# A nanobody interface on a Lactobacillales tyrosine-protein phosphatase

The starting design is a nanobody (VHH) that sets all three CDR loops against a largely acidic surface of a tyrosine-protein phosphatase from Lactobacillales. However plausible they seem, the structures and binding effects described here are computed, not measured.

Target sequence: MIDLHCHILPNIDDGPDSVAAAVAMAKKAVNQGIQHVLCTPHYNDKYHNKKNEIISAVDELQFILDDKKIPLKLYEGQEVRIFRELEEAIARDEILFADVTDRYLLVEFPSDEIPIYAERLMYDLRVKEIVPIIVHPERNRGFQKDTEAIYSFLSMGCLAQLTAPSLIGRFGKEVQKLSHHFVANHIVQMIASDAHGINKRNFYLKEAYQYVARHFGHDLVHDMKEVSRSIINGDEVSFTPYK

Starting design: QVQLVESGGGLVQAGGSLRLSCAASGRLVSRNTVGWYRQAPGKQRELVAAISRSGRTKYGDFVKGRFTISRGNAKNTVYLQMNSLSVEDTAVYYCAASRGYISSSGAVIFDDYVYWGQGTQVTVSS

Modelled complex:
Amino acid sequence: MIDLHCHILPNIDDGPDSVAAAVAMAKKAVNQGIQHVLCTPHYNDKYHNKKNEIISAVDELQFILDDKKIPLKLYEGQEVRIFRELEEAIARDEILFADVTDRYLLVEFPSDEIPIYAERLMYDLRVKEIVPIIVHPERNRGFQKDTEAIYSFLSMGCLAQLTAPSLIGRFGKEVQKLSHHFVANHIVQMIASDAHGINKRNFYLKEAYQYVARHFGHDLVHDMKEVSRSIINGDEVSFTPYK
Amino acid sequence: QVQLVESGGGLVQAGGSLRLSCAASGRLVSRNTVGWYRQAPGKQRELVAAISRSGRTKYGDFVKGRFTISRGNAKNTVYLQMNSLSVEDTAVYYCAASRGYISSSGAVIFDDYVYWGQGTQVTVSS
Repeated sequence: MIDLHCHILPNIDDGPDSVAAAVAMAKKAVNQGIQHVLCTPHYNDKYHNKKNEIISAVDELQFILDDKKIPLKLYEGQEVRIFRELEEAIARDEILFADVTDRYLLVEFPSDEIPIYAERLMYDLRVKEIVPIIVHPERNRGFQKDTEAIYSFLSMGCLAQLTAPSLIGRFGKEVQKLSHHFVANHIVQMIASDAHGINKRNFYLKEAYQYVARHFGHDLVHDMKEVSRSIINGDEVSFTPYK
Repeated sequence: QVQLVESGGGLVQAGGSLRLSCAASGRLVSRNTVGWYRQAPGKQRELVAAISRSGRTKYGDFVKGRFTISRGNAKNTVYLQMNSLSVEDTAVYYCAASRGYISSSGAVIFDDYVYWGQGTQVTVSS
């Protein structure tokens, strides 16, 4: 199982504040059946971790996990808060993609809006053959108020990622209902944990896949897992993202 | 569509030196663990040296301090400085890159996707 969204790196963002806490998260991921984690620290107004600092942090945590015999493979990534100059930052090599071929980019919208410039920026990224992955749209107030707004991004070739606890009701019934709708209509192509710890903001990825199996069948679980594998490897996604 | 390109091979006399380079399109070298491997005719491919993204290194036992792996300042090139070459170092040298790591036991761990170059010939004459 692959988790494409996890705040597991210690002392880098609002995830764990110690190596011990990061190790506890890694053990929890293994217990969830997760074998591969894309480490995605925030890149936003509060956290400005440089690309090489993230890469080094991943290597150092991987070394610690290997020494402790914890069978979890770590990958460097980033959760990038959308901003007007994102395309320029990419051109300056400041942004870390999910894959080594710089195809897939995790993009977070502000929690309370869909920025006016977002559609044009996402289109411009698609022209450059970058595939934005809009993360946790079910937790964005703009998409909550207007669920149809996501389709403009999907129609240009963006993907969307659901947060596992949303689907199983950990963020309340309204978020769960929207999450179910997004899965049912193939609005989201993948599920990830967005885990920040083992107490609050835990993984729940196993439970989310069990929910998908129960309500939509095992074939959709297989398809979502294949999408996650394709993204971390930089392969083209064959799953239709729209409808 | 990612390609690794080796350069710097050629003919050298025993006791001489060569510097091999491994470069890639995109950011493949800076994002990955990179290894140099060699294969002589009739032999299996063997590890020469590897460098992780954070700069950890591993050398094959036969290297015995003669070779040094490093990353360039631009970080999208990896070098293998080979000194004190002997006839036994004659082989095709390959660059490989993977989203792997170098373990605490010194094992070079590649994941399922390994990118290989086409190789560069190194020939050491006596």

Numbering is sequential along each chain and follows no antibody scheme. Binder Arg31 (CDR1), Arg53 (CDR2) and Arg99 (CDR3) converge on Glu76 in a target strand. Binder Ser54, Arg56, Tyr101 and Ser104 line the target's helical stretch from Asp59 to Asp67. Binder Arg27 and Leu28 meet target loop residues, while binder Tyr113 reaches target Asn233 and Asp235.

## The CDR arginines and their neighbors

The first variant combines R31M and Y101Q. Binder Arg31 forms salt bridges with target Glu76 and Asp102 and hydrogen-bonds to the backbone of Glu76, Phe97 and Asp99; binder Tyr101 rests on target Gln62, Asp66 and Lys73. The pair is computed to be unfavorable, leaving the start as the current lead. No reliable pose emerges, and the loss of either the charge or the ring could be responsible.

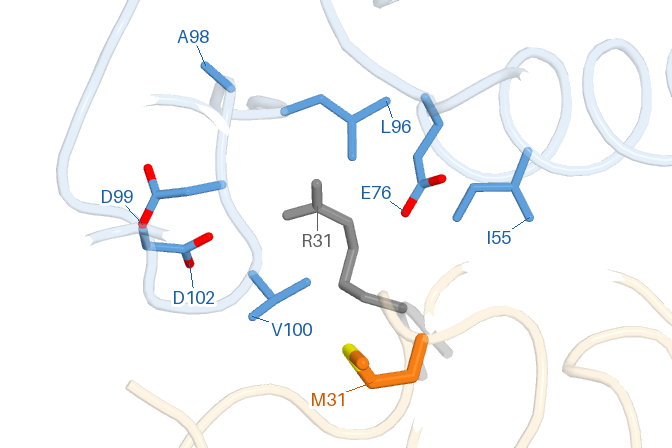
R31M near target Glu76 and Asp102, with the old side chain gray, the new one orange and target residues blue. Throughout, dashed lines are the polar contacts of just the one model drawn; the discussion ignores those that don't recur across predictions.

R27L and R53K alter two other arginines. Binder Arg27 pairs with target Asp93 and Asp102, and binder Arg53 with target Asp59 and Glu76, though each also lies near a target lysine. This variant comes out behind in the prediction, with its placement uncertain. Leucine drops a charge and lysine changes the hydrogen-bonding geometry, but their effects cannot be separated.

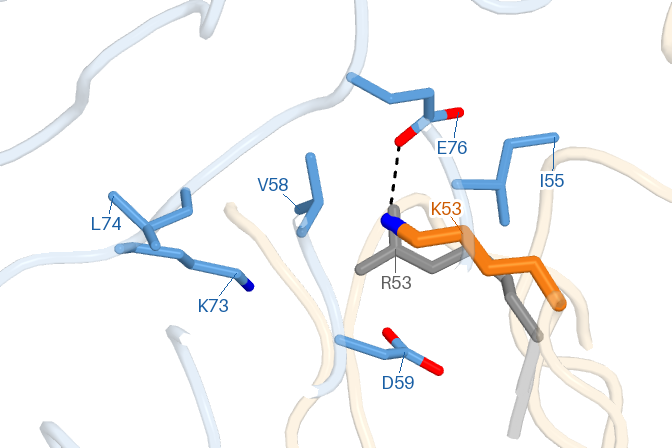
R53K near target Asp59, Lys73 and Glu76.

R99T is tested alone. Binder Arg99 lies against target Tyr75 and Val100, forms a salt bridge with Glu76, and hydrogen-bonds to the backbone of Glu76, Ala98 and Ile232. The edit is computed to be unfavorable and gives no dependable complex. A short, neutral threonine probably cannot reach those partners.

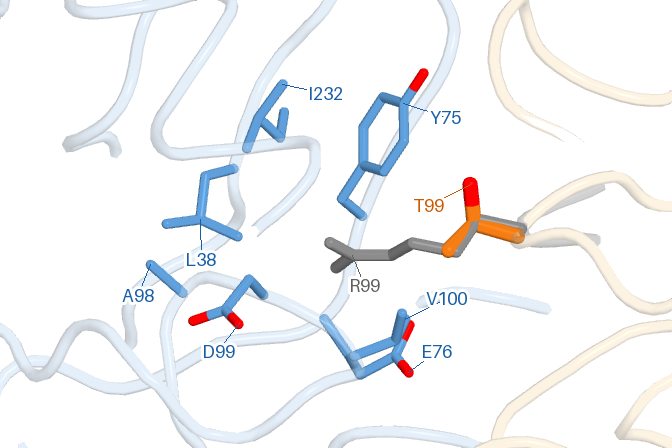
R99T near target Tyr75, Glu76 and Ile232.

Further along CDR3, S104T is paired with D111L. Binder Ser104 touches target Phe63 and Asp67, and its backbone bonds to Asp66; binder Asp111 only grazes target Tyr75. The prediction puts the pair behind the current lead, without a settled pose. Crowding by threonine's added methyl group or a leucine-induced change in loop shape could explain this.

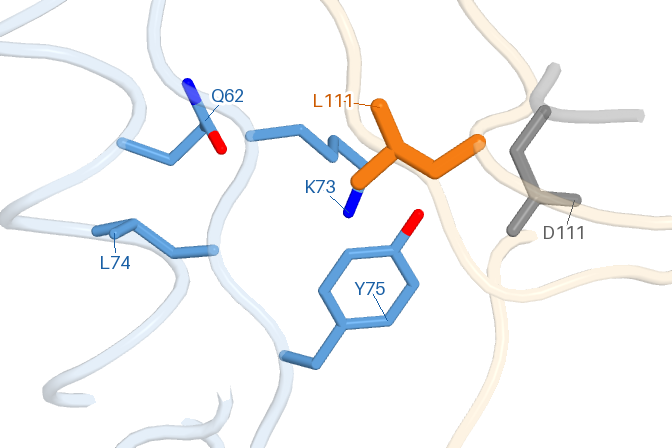
D111L near target Lys73 and Tyr75, with the variant laid onto the earlier design's pose.

R31K keeps the positive charge with which binder Arg31 engages target Glu76 and Asp102. It is computed to be unfavorable, and the nanobody cannot be placed with confidence. Charge alone appears insufficient, perhaps because lysine's amine cannot reproduce the spread of hydrogen bonds offered by arginine's flat guanidinium group.

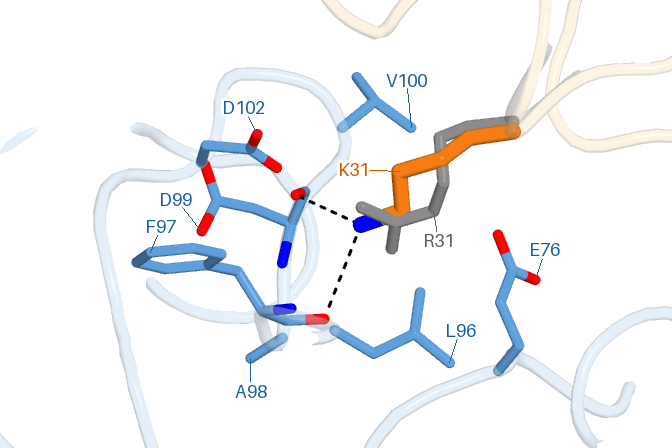
R31K near target Glu76, Phe97 and Asp102.

Another variant joins R31I to S103R. Binder Arg31 also leans on target Leu96 and Val100, while binder Ser103 brushes target Phe63 and Asp66. The combination comes out behind in the prediction and has no well-defined pose. Isoleucine might suit the nonpolar neighbors but offers no side-chain hydrogen bonds, and the new arginine may carry its own cost.

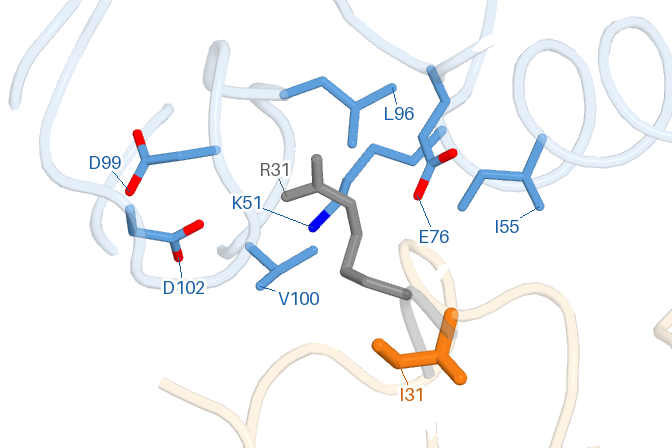
R31I near target Glu76, Leu96 and Val100.

T33A and D112G change binder Thr33 and Asp112, neither of which touches the target consistently. Together they are computed to be unfavorable, and the docking becomes uncertain. The contacts do not explain this, although altered loop conformation is a possibility.

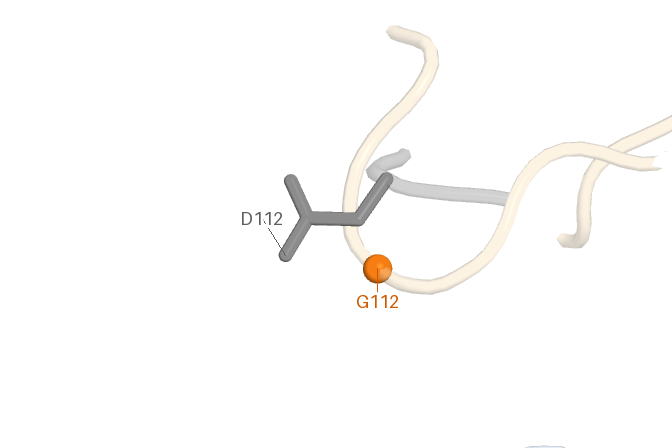
D112G, with no target residue close enough to be drawn.

R99Y puts an aromatic ring where binder Arg99 meets target Tyr75 and Glu76. It falls behind in the prediction, again without a trustworthy pose. Taken with R99T, this suggests that bulk cannot substitute for arginine's charge and hydrogen-bond donors.

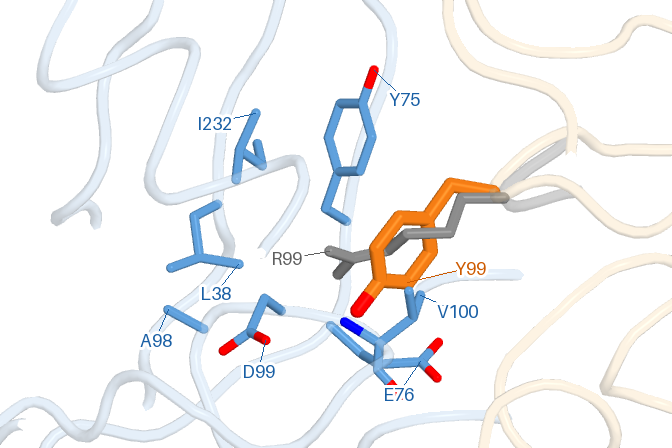
R99Y near target Tyr75, Glu76 and Val100.

## Around target Asn233 and Val100

Y113N shortens binder Tyr113, which rests against target Asn233 and hydrogen-bonds to Asp235. The edit is computed to be favorable and is carried forward in the current lead. Binder Asn113 makes only glancing contact with target Asn233, and binder Arg53 loses its salt bridge to target Asp59. These losses do not account for the gain, though a smaller polar residue may be easier to accommodate here.

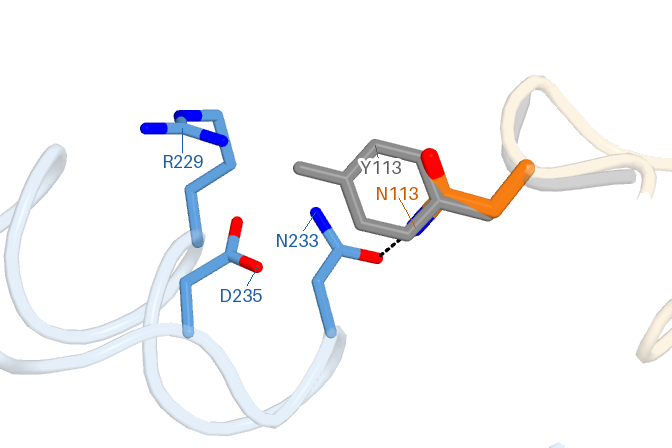
Y113N near target Arg229, Asn233 and Asp235.

On this background, N32W enlarges binder Asn32, which just reaches target Val100. The edit is computed to be about neutral and is not kept. Binder Trp32 sits against target Val100, and binder Arg53 regains its bridge to target Asp59 and bonds to the Leu74 backbone. Losses may offset these gains: binder Arg27 gives up its bridge to target Asp93, and binder Arg99 its backbone bond to target Lys73.

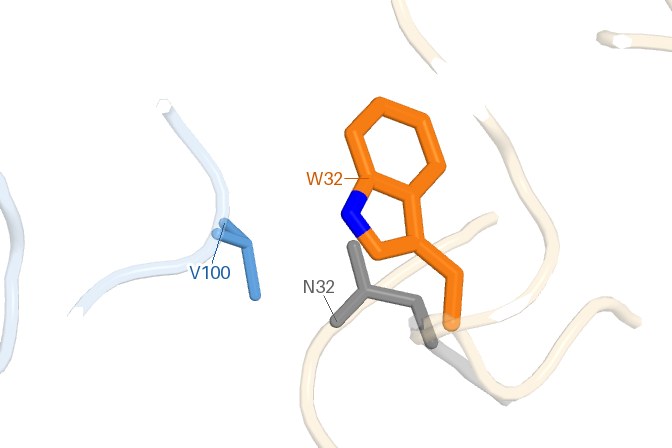
N32W beside target Val100.

## The target's Glu76 strand and Phe63 helix

R99G is combined with N113S. Binder Arg99 still bonds to the target backbone at Glu76, Ala98 and Ile232, whereas binder Asn113 skims target Asn233. The variant comes out far behind the current lead in the prediction, with no clear binding mode. Given the earlier single edits, arginine removal is the likelier cause, but a contribution from serine cannot be excluded.

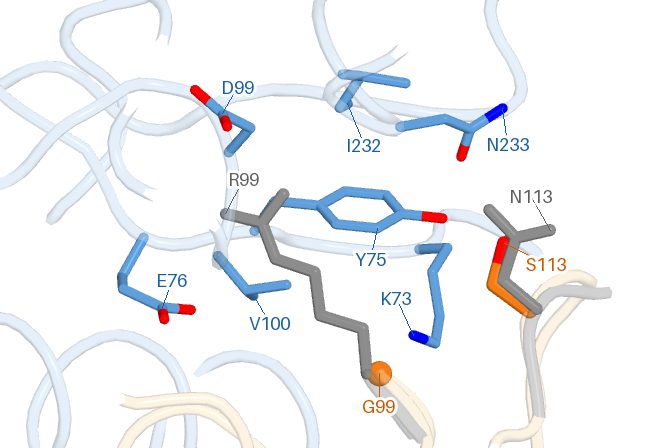
R99G and N113S near target Glu76, Ile232 and Asn233, with the variant laid onto the earlier design's pose.

R31Y and S103K replace binder Arg31, the partner of target Glu76 and Asp102, and binder Ser103, which lightly touches target Phe63 and Asp66. The pair is computed to be strongly unfavorable, and its contacts cannot be assigned reliably. Tyrosine's inability to form salt bridges offers a reason, although neither edit is isolated.

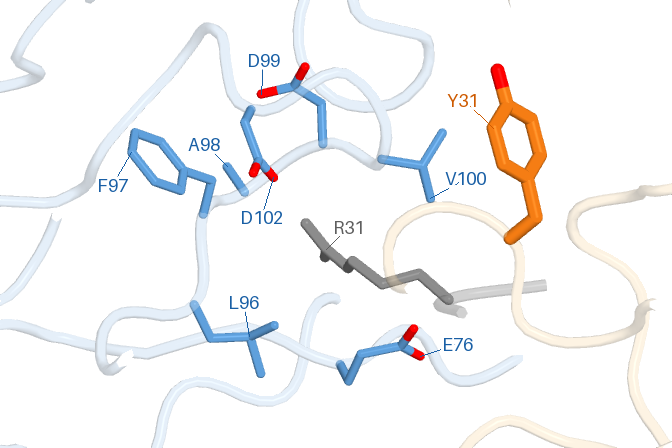
R31Y near target Glu76, Leu96 and Asp102.

R56L changes binder Arg56, which in the current lead lies against target Phe63. The prediction places it far behind and yields no convincing pose. Although leucine can suit an aromatic neighbor, arginine's length and charge probably fit this acidic helix better; in the starting design it also pairs with target Glu60.

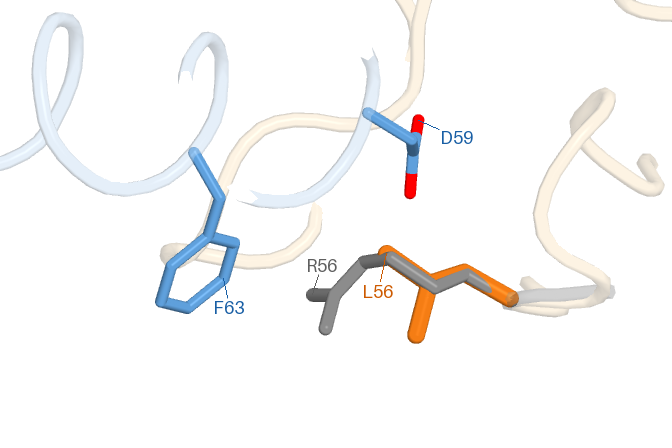
R56L near target Asp59 and Phe63, with the variant laid onto the earlier design's pose.

Y101A is next paired with S103K. Binder Tyr101 covers target Gln62, Asp66 and Lys73, while binder Ser103 has only marginal contact with the helix. This variant is computed to be highly unfavorable, with an unresolved pose. Alanine removes a broad packing surface, a plausible cause, though the lysine may contribute.

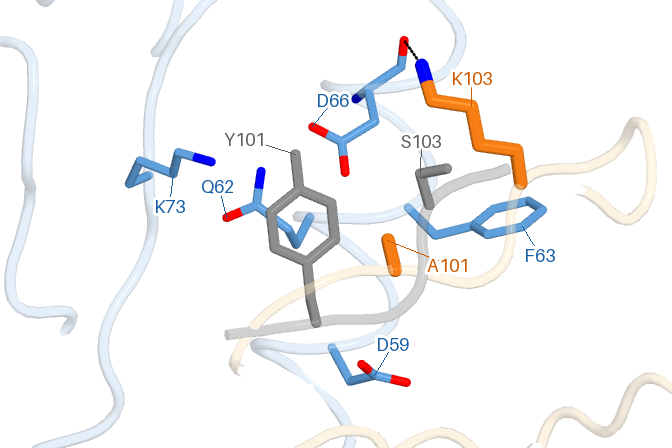
Y101A and S103K near target Gln62, Phe63, Asp66 and Lys73.

S54G removes the side chain of binder Ser54, which touches and hydrogen-bonds to target Asp59. The variant comes out ahead in the prediction and becomes the current lead, retaining Y113N. Binder Gly54 bonds to target Asp59 through its backbone, and neighboring binder Arg53 gains packing against that aspartate and a bond to the target Leu74 backbone. Glycine's small size and flexibility may let CDR2 settle more closely.

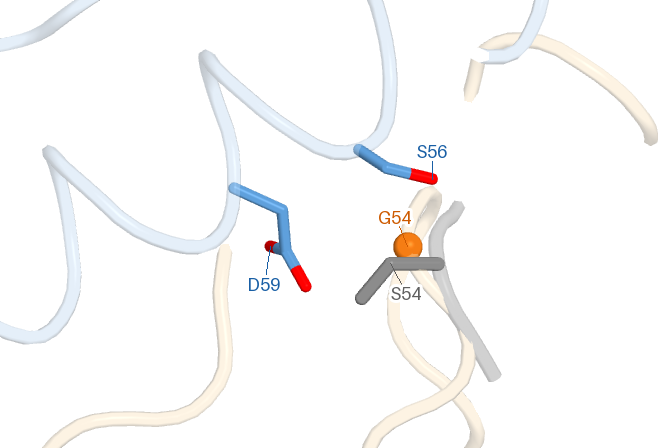
S54G near target Ser56 and Asp59.

Y101A is then tested alone, with binder Tyr101 now resting on target Gln62 and Asp66. It is computed to be strongly unfavorable and leaves the complex poorly defined. This edit therefore suffices for a large predicted loss, probably because a methyl group cannot cover the helix as the ring does.

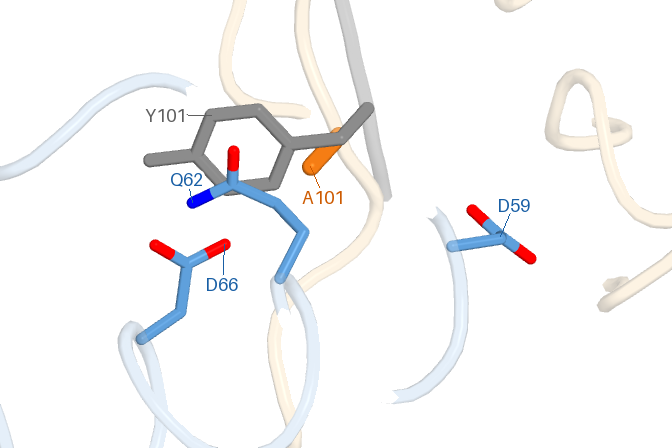
Y101A near target Asp59, Gln62 and Asp66.

## CDR1 beside target Val100

L28T and N32L change binder Leu28 and Asn32, both in slight contact with target Val100. The pair comes out far ahead in the prediction, and both edits are kept. The new side chains still only graze Val100. Binder Arg27 no longer sits near the like-charged target Lys51, but binder Arg53 now approaches target Lys73, so the contacts do not explain so large a gain. CDR1 may adopt a more suitable shape, and neither edit can be credited alone.

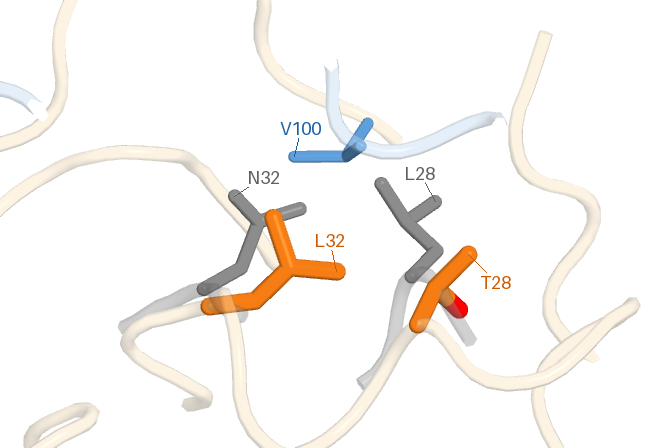
L28T and N32L beside target Val100.

## The interface as a whole

The best design overall carries L28T, N32L, S54G and Y113N. It comes out far ahead of the start in the prediction, with a confidently modelled interface.

Final design: QVQLVESGGGLVQAGGSLRLSCAASGRTVSRLTVGWYRQAPGKQRELVAAISRGGRTKYGDFVKGRFTISRGNAKNTVYLQMNSLSVEDTAVYYCAASRGYISSSGAVIFDDNVYWGQGTQVTVSS

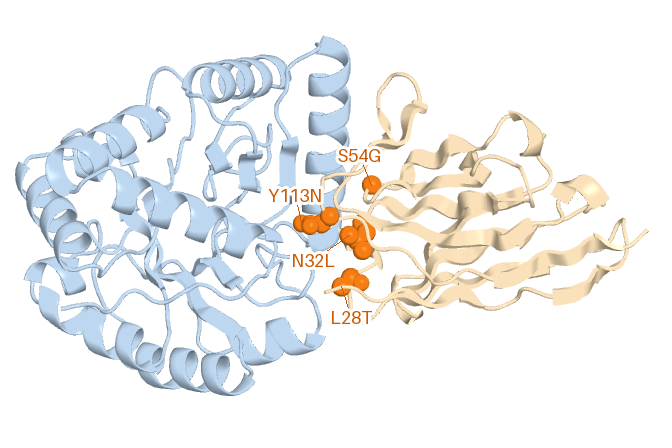
The final complex, with the target pale blue, the binder pale orange and side chains that differ from the start as orange spheres.

The predictions favor arginine at binder positions 31 and 99, where it pairs with target Glu76 and bonds to the target backbone. Along the target's acidic helix, they favor binder Arg56 against target Glu60 and Phe63, and the ring of binder Tyr101 over target Gln62 and Asp66. Binder Arg27, Arg53 and Ser104 also carry modelled contacts, although they are altered only in paired edits.

Around these residues, the predictions favor glycine at binder position 54, asparagine over tyrosine at 113, and Thr28 together with Leu32; tryptophan at 32 adds contact without a computed benefit. They argue against lysine as a stand-in for binder Arg31, neutral replacements for Arg99, leucine in place of Arg56, and trimming Tyr101 to alanine.